# Fitting a nanobody to the surface of RsfS

How does a binder cover exposed aromatic and aliphatic side chains when carboxylates lie right beside them? Burying the former is favorable, but burying the latter costs energy unless polar partners replace their water. This is the problem posed by one face of the bacterial ribosomal silencing factor RsfS.

Target: MQGTELQQFVIDKLEDSKAQDIVSIDVRGKSNITDCMVICTGTSNRHLMSVAHNLVDDCREAGIMPLGVEGQGISDWIIVDLGELMVHVMQEDSRRMYELEKLWS

Starting nanobody: EVQLVESGGGLVQPGGSLRLSCAASGFSSRALLAIGWVRRAPGKGEELVAYIHRIIEKTDYADSVKGRFTISADISKNTAYLQMNSLRVEDTAVYYCAKLPIGNPYEITHWGQGTLVTVSS

A model of the two together, with the target as the first chain:
């Protein structure tokens, strides 16, 4: 699973976990870290952790092995790193502060 | 085992240059998305001298080293660097590489054993 199929899979799983304001940004030619960033909002630290945990489990069930997860524990911002796609699960205040959409679009 | 290993320290004359390296191993993720360099001089506290956040593309430096030090990171090699130019006697310290959380905590989660930089005539 790769490219747009992977993006749609991730978006569907984020929606299942009730993540809000899901946005996908193509960063090819702009970033050396990944090809695509998917950004979404959770309502609390517990919700962020649930969204990230569920996504990791769903990826593993689909045979997609995450490279890692940053921000586990108490954090306003969790990253699920799938290599070609990085998923950013953020509280609203952190999402507004860091302005990833402005930076990478 | 999670490790950060610094190297590149040594004795150098004022005005000289050194390049420090920080190799990361044992992490379950790409470890160097947010990293810093902290130094401890004799009789002084800790000073964060350089910081890089690869996701927000931000670098910051302490005023004491601005224009002389440059932080960088190579994610493919899981290594960070501190290029130190125009070194001064007051730059003498043990330099530590430190992994910082991606989000908004200020607590360093991992750091190495340090590498000594001595600047003297």
């Amino acid at each position: 699973m790769q490219g747009t199929e992977l993006q749609q899979f991730v978006i569907d799983k984020l929606e299942d976990s009730k993540a809000q304001d899901i946005v996908s940004i193509d960063v090819r030619g702009k970033s050396n870290i990944t090809d695509c960033m998917v950004i979404c909002t959770g309502t609390s630290n517990r919700h962020l952790m649930s969204v990230a945990h569920n996504l990791v489990d769903d990826c593993r069930e689909a045979g997609i092995m995450p490279l890692g997860v940053e921000g586990q524990g108490i954090s306003d911002w969790i990253i699920v790193d799938l290599g070609e796609l990085m998923v950013h699960v953020m509280q609203e205040d952190s999402r507004r502060m860091y302005e990833l959409e402005k930076l990478w679009s | 085992e999670v490790q950060l290993v610094e190297s590149g320290g040594g004795l150098v004359q004022p005005g000289g240059s050194l390049r420090l390296s920080c190799a990361a191993s044992g992490f379950s993720s790409r470890a160097l998305l947010a990293i810093g360099w902290v130094r401890r001089a004799p009789g002084k506290g800790e000073e964060l001298v350089a910081y890089i956040h690869r996701i927000i593309e931000k670098t910051d430096y302490a005023d004491s080293v601005k224009g002389r030090f440059t932080i960088s990171a190579d994610i493919s090699k899981n290594t960070a660097y501190l290029q130190m130019n125009s070194l001064r006697v007051e730059d003498t310290a043990v330099y530590y590489c430190a992994k910082l959380p991606i989000g908004n905590p200020y607590e360093i989660t991992h750091w190495g054993q340090g590498t000594l930089v001595t600047v003297s005539s």

Every structure and outcome here is computed, not measured. Numbering runs sequentially along each chain, without an antibody scheme. Each step mutates the reference, meaning the best design so far.

## CDR1 and CDR2 against the target's sheet

After R30L in CDR1, is the binder predicted to hold the target more or less avidly?

Result: Apparently neither, so the reference stays. Arg30 forms a salt bridge with target Asp81 and a hydrogen bond to the backbone of target Ile33. Leucine trades these for packing along target residues Gly68 to Glu70, Ile79 and Asp81, while binder Ser29 gains a hydrogen bond to that aspartate. The gains may offset the losses.

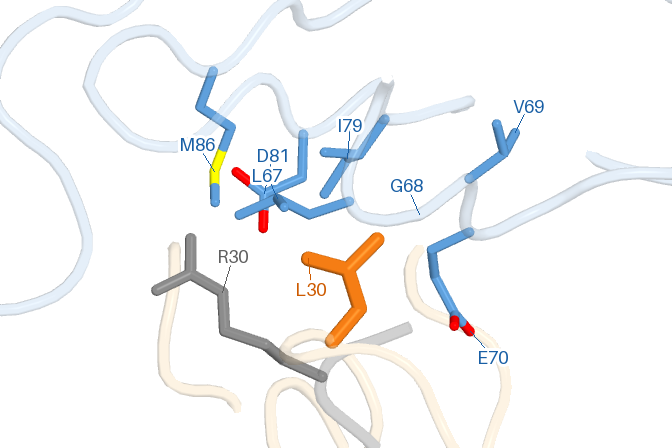
R30L near target Glu70, Ile79 and Asp81, with the old side chain gray, the new one orange and target residues blue. Only one of the repeated predictions is pictured each time, with dashes for its possible hydrogen bonds; the text counts only contacts that most of the models share.

Does S28H, also in CDR1, give better predicted affinity than the reference has?

Result: Yes, better predicted affinity, and His28 is carried forward. Serine only grazes target Leu67 and Gly68, whereas histidine rests against both. The ring's longer reach probably helps, although binder Ile55 loses contact with target Met86.

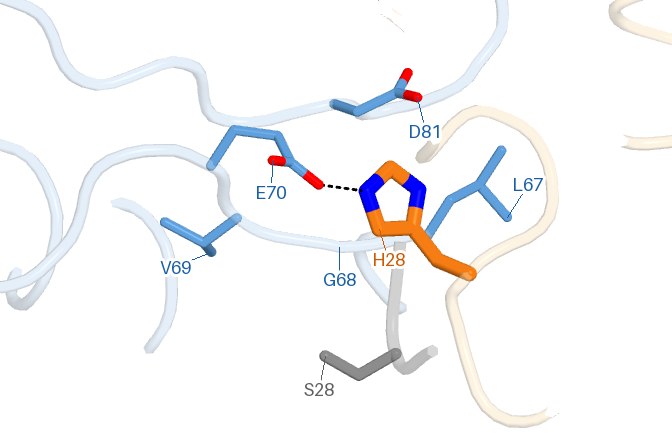
S28H beside target Leu67 and Gly68.

Could I55V with I56R, in CDR2, boost modelled binding?

Result: No, it likely stays level, and neither is kept. Valine retains the target's Trp77, Leu100 and Trp104 but loses its Ile79 and His88. Arginine lies against target Trp77 and Tyr98 as isoleucine does, and binder Asn104 gains a hydrogen bond to that tyrosine. The two mutations' effects cannot be separated.

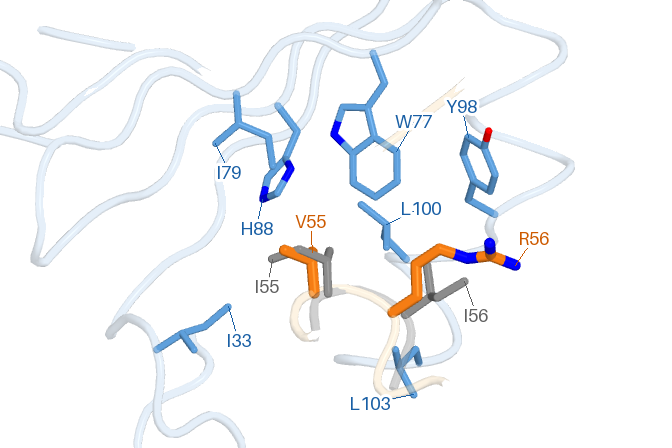
I55V and I56R among target Trp77, Tyr98 and Leu100.

After R30Y, should we expect tighter or weaker binding?

Result: Weaker, the prediction says, so Arg30 stays. Tyrosine hydrogen-bonds to the backbone of target Val69, giving up the salt bridge to target Asp81 and bonds to the backbone of target Ile33 and Gly83. Binder His28 also loses target Gly68. Since leucine is tolerated here, the ring's bulk may matter more than the missing charge.

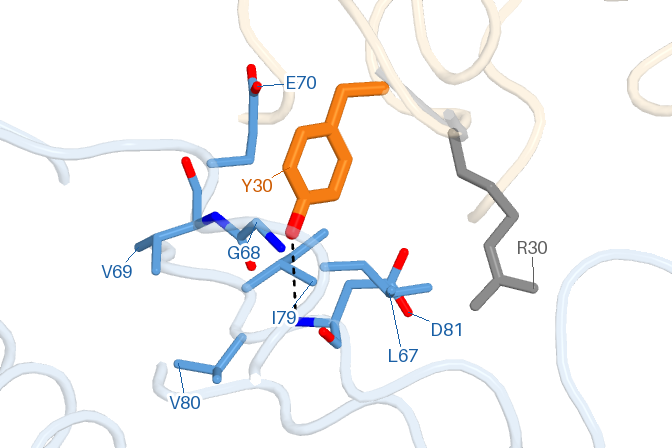
R30Y near target Val69, Glu70 and Asp81.

Does I56W improve on the reference's computed affinity?

Result: Yes, computed affinity is better, and Trp56 joins the reference. Isoleucine touches target Trp77 and Tyr98, tryptophan only the tyrosine, while binder Ile55 exchanges target His88 for Met86. A broad aromatic surface may suit the tyrosine, though the contacts alone do not explain the gain.

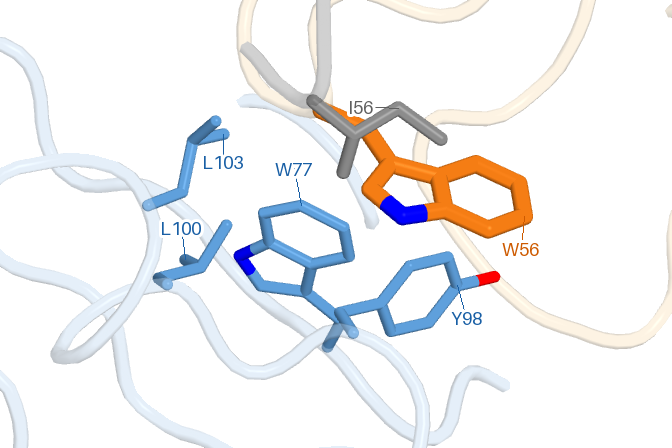
I56W beside target Trp77 and Tyr98.

## Around the target's Trp77 and Glu70

Could I102L, in CDR3, strengthen predicted binding?

Result: No, it likely reduces binding sharply. Ile102 sits on target Trp77 and Ile79; leucine leaves both for packing and a backbone hydrogen bond with target Glu70. Binder His53 loses that tryptophan too. Moving a single branch seems enough to spoil the hydrophobic fit.

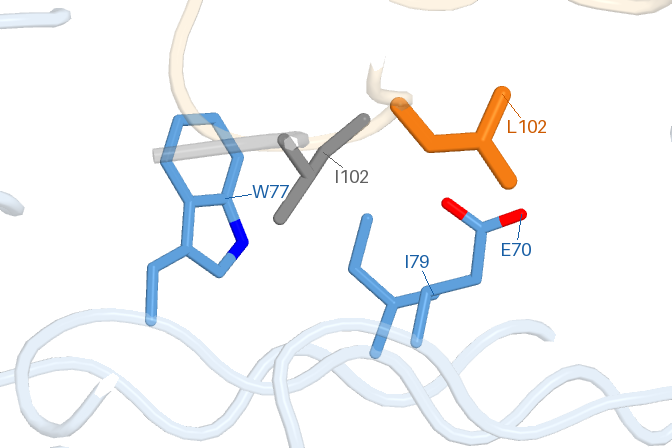
I102L among target Glu70, Trp77 and Ile79.

With H28T and W56E together, does the modelled binder hold on more or less avidly?

Result: Far less avidly, it seems. In the reference, His28 touches target Gly68 and hydrogen-bonds to target Glu70, and Trp56 meets target Tyr98. The variant cannot be placed reliably, so its contacts are unknown, and this step cannot apportion blame.

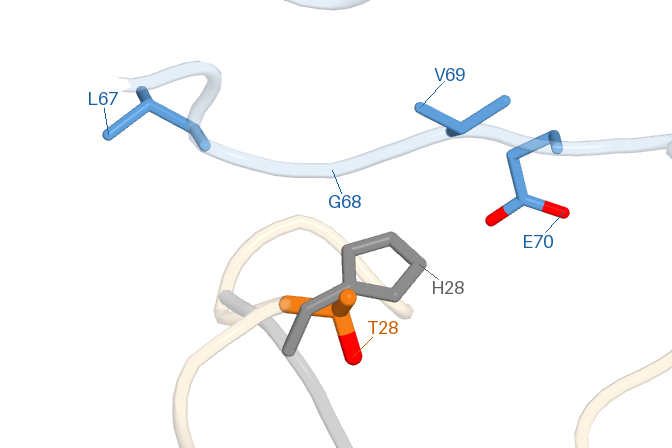
H28T near target Gly68 and Glu70.

Does H53L, in CDR2, raise the expected affinity?

Result: No, expected affinity is far poorer. His53 lies against target Trp77, and with leucine no dependable binding arrangement emerges. Perhaps a flat, polar ring supplies something that hydrophobicity alone cannot.

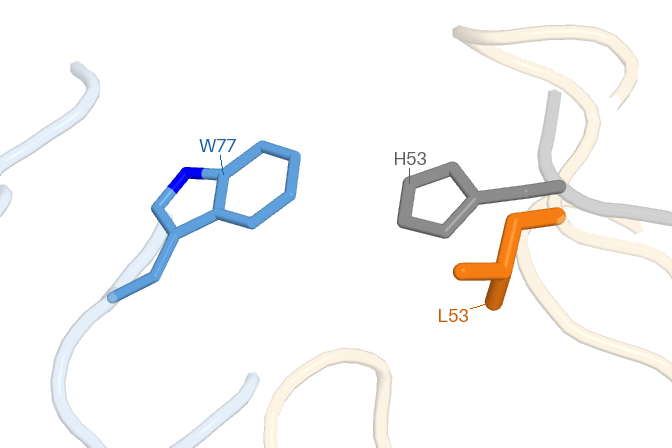
H53L beside target Trp77.

Could H28T by itself boost computed binding?

Result: No, it likely cuts binding steeply, even with Trp56 intact. Threonine makes a backbone-to-backbone hydrogen bond with target Gly68 but loses histidine's packing and its bond to target Glu70. It is probably too short to replace them.

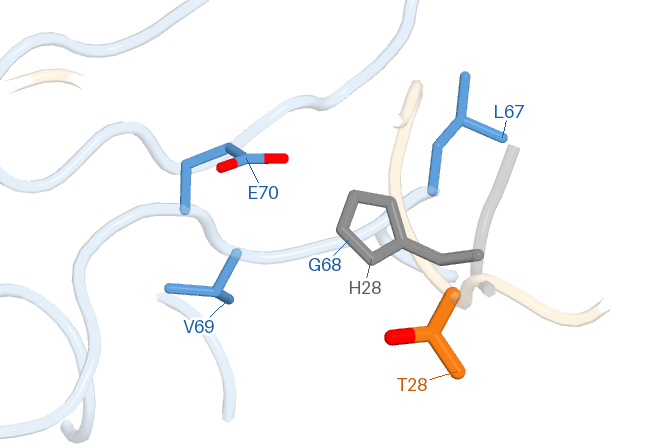
H28T along target residues Leu67 to Glu70.

## CDR3 and the target's Asp76 loop

After N104Y, is predicted binding stronger or weaker?

Result: Much weaker, it seems. Asn104 grips target Asp76 through both backbone and side chain. Tyrosine keeps only the backbone bonds, and binder His28 loses target Gly68 and Glu70, suggesting a disturbance that spreads beyond CDR3.

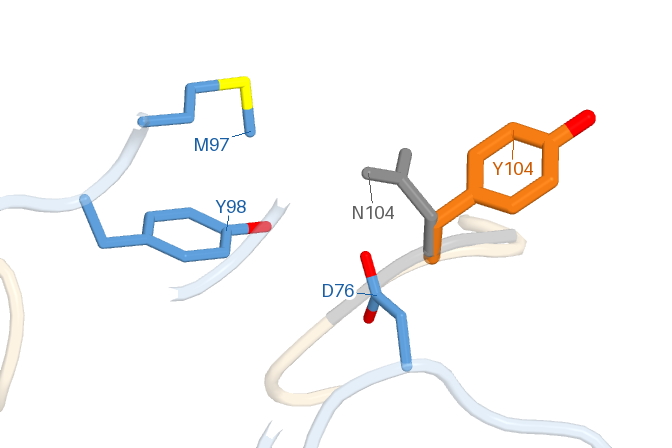
N104Y near target Asp76, Met97 and Tyr98.

Does N104K give better modelled affinity than the reference has?

Result: No, far poorer modelled affinity. Lysine gains a salt bridge to target Asp76 and touches target Trp77 and Tyr98, but asparagine's hydrogen bonds vanish, and binder His53 leaves that tryptophan. Pairing charges apparently cannot repay the lost geometry.

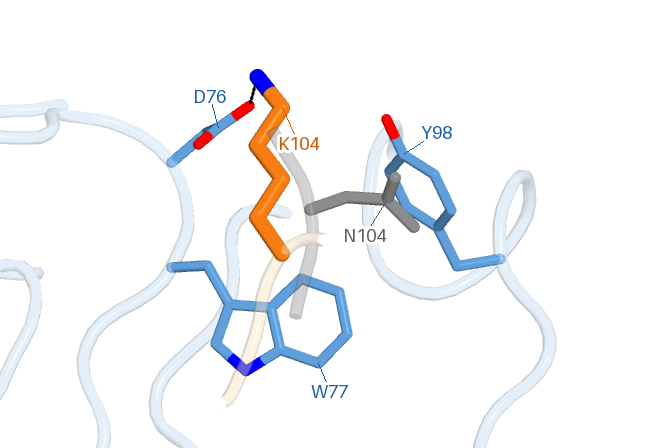
N104K near target Asp76, Trp77 and Tyr98, with the old binder laid onto the new pose.

Could N104V tighten binding in the prediction?

Result: No, it likely weakens binding greatly. Valine preserves the backbone bonds and packing with target Asp76, losing only the side-chain hydrogen bond. That points to a need for polarity, though valine's branching could also strain the loop.

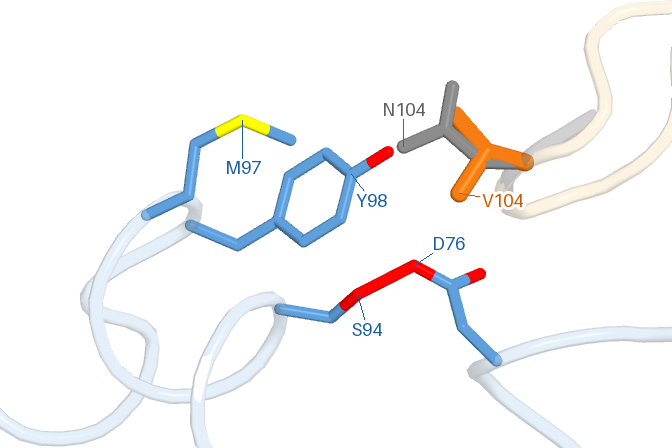
N104V near target Asp76, Ser94 and Met97.

After R54G in CDR2 and Y106R in CDR3, is the target expected to be held more or less avidly?

Result: Far less avidly, by prediction. Arg54 loses its hydrogen bond to target Asn32, and Tyr106 its bond to target Tyr98. The new arginine pairs with target Asp76, but the binder shifts, and its His53 and Ile55 lose contacts with target Trp77 and Trp104, respectively. Either mutation could be responsible.

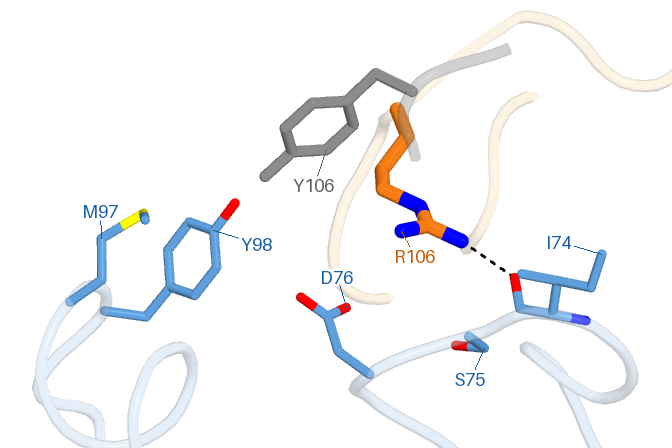
Y106R near target Asp76 and Tyr98.

Does G103F with Y106G improve computed affinity?

Result: No, computed affinity is much poorer, with no trustworthy placement of the binder. Gly103 only brushes target Asp76, Trp77 and Tyr98. Phenylalanine may crowd that space, while removing binder Tyr106 sacrifices a hydrogen bond; their shares remain unknown.

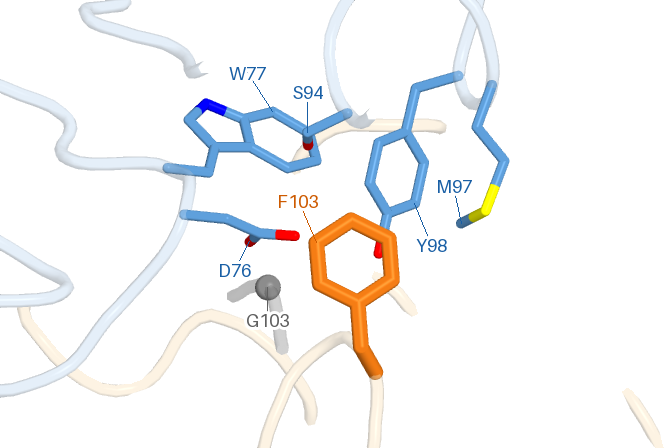
G103F near target Asp76, Trp77 and Tyr98, with the variant laid onto the earlier design's pose.

## CDR1, CDR3 and the target's carboxylates

Could H28I boost predicted binding?

Result: No, it likely lowers binding greatly. Isoleucine scarcely reaches target Leu67, Gly68 and Glu70, and its side chain cannot hydrogen-bond to the glutamate. As with serine and threonine, histidine's reach and polar ring appear to be missed.

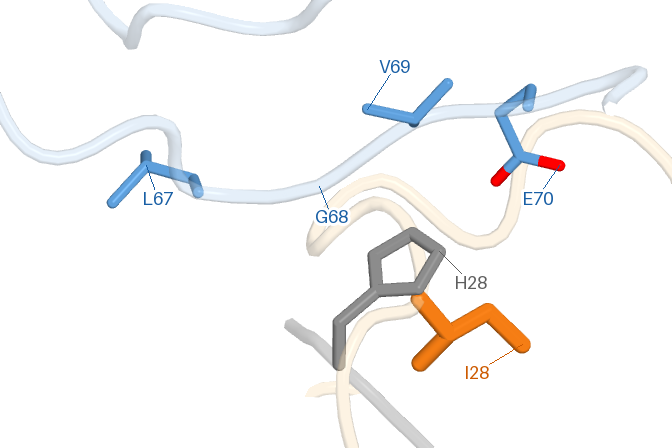
H28I beside target Leu67, Gly68 and Glu70.

After R30K and I102P together, is modelled binding more or less avid?

Result: More avid, it seems, and both enter the reference. Lysine keeps the salt bridge to target Asp81 and the bond to the backbone of target Ile33, though not the packing there. Proline retains target Trp77 and Ile79, adds target Glu70 and Gly71, and may stiffen CDR3. The credit belongs to the pair.

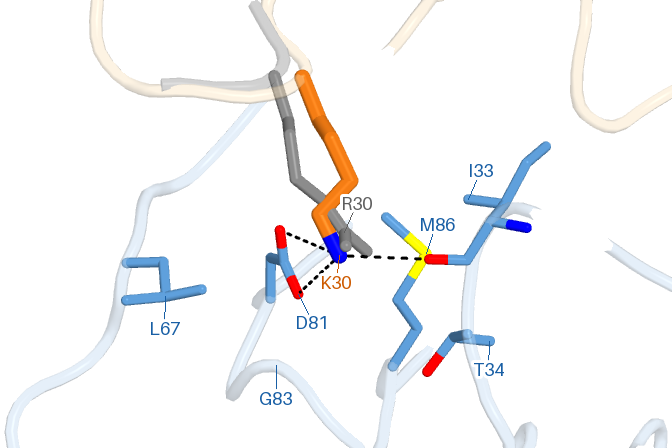
R30K near target Ile33 and Asp81.

Does N104H give better predicted affinity than this reference has?

Result: No, about equal predicted affinity, so Asn104 stays. In this reference, asparagine bonds to target Asp76 only through its backbone. Histidine keeps those bonds, adds one from its side chain and touches target Met97, without a net gain. Counting hydrogen bonds evidently does not tell the whole story here.

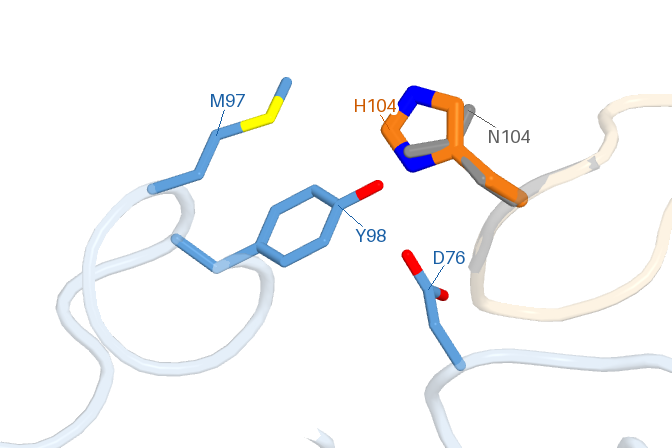
N104H near target Asp76 and Met97.

Could T109A, in CDR3, boost expected binding?

Result: No, it likely reduces binding, so Thr109 stays. Neither residue makes a lasting contact with the target, and binder Leu33 gains one with target Glu70. The contacts do not explain the loss.

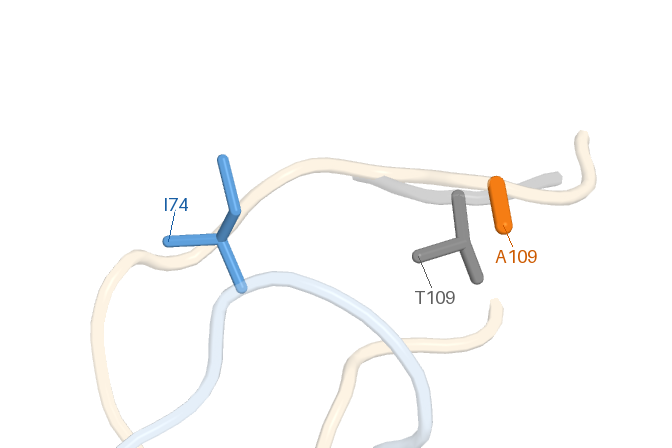
T109A with target Ile74.

## The interface as a whole

The best design carries S28H, R30K, I56W and I102P. It is predicted to bind far better than the start, through a confidently modelled interface.

Final nanobody: EVQLVESGGGLVQPGGSLRLSCAASGFHSKALLAIGWVRRAPGKGEELVAYIHRIWEKTDYADSVKGRFTISADISKNTAYLQMNSLRVEDTAVYYCAKLPPGNPYEITHWGQGTLVTVSS

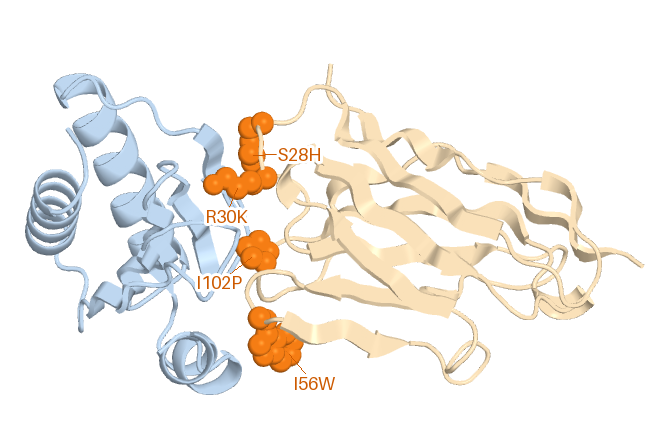
The final complex, with the target pale blue, the binder pale orange and side chains that differ from the start as orange spheres.

What, then, does RsfS want? Over its hydrophobic patch, the predictions favor closely fitted rings: binder His53 on target Trp77, binder Trp56 on target Tyr98, and binder Pro102, tested only alongside Lys30, across target Trp77 and Ile79. Binder Ile55 adds aliphatic packing.

At the carboxylates, they favor polar partners: binder His28 and Lys99 for target Glu70, a cation at binder position 30 for target Asp81 (though leucine is tolerated), and asparagine or histidine at binder position 104, with its backbone bonded to target Asp76.

In the binder, they disfavor threonine or isoleucine at 28, tyrosine at 30, leucine at 53 or 102, and tyrosine, lysine or valine at 104. They also favor keeping Thr109 and, on the evidence of paired mutations only, Arg54, Gly103 and Tyr106. On this surface, a matching charge or a greasy side chain appears to help only when its shape fits too.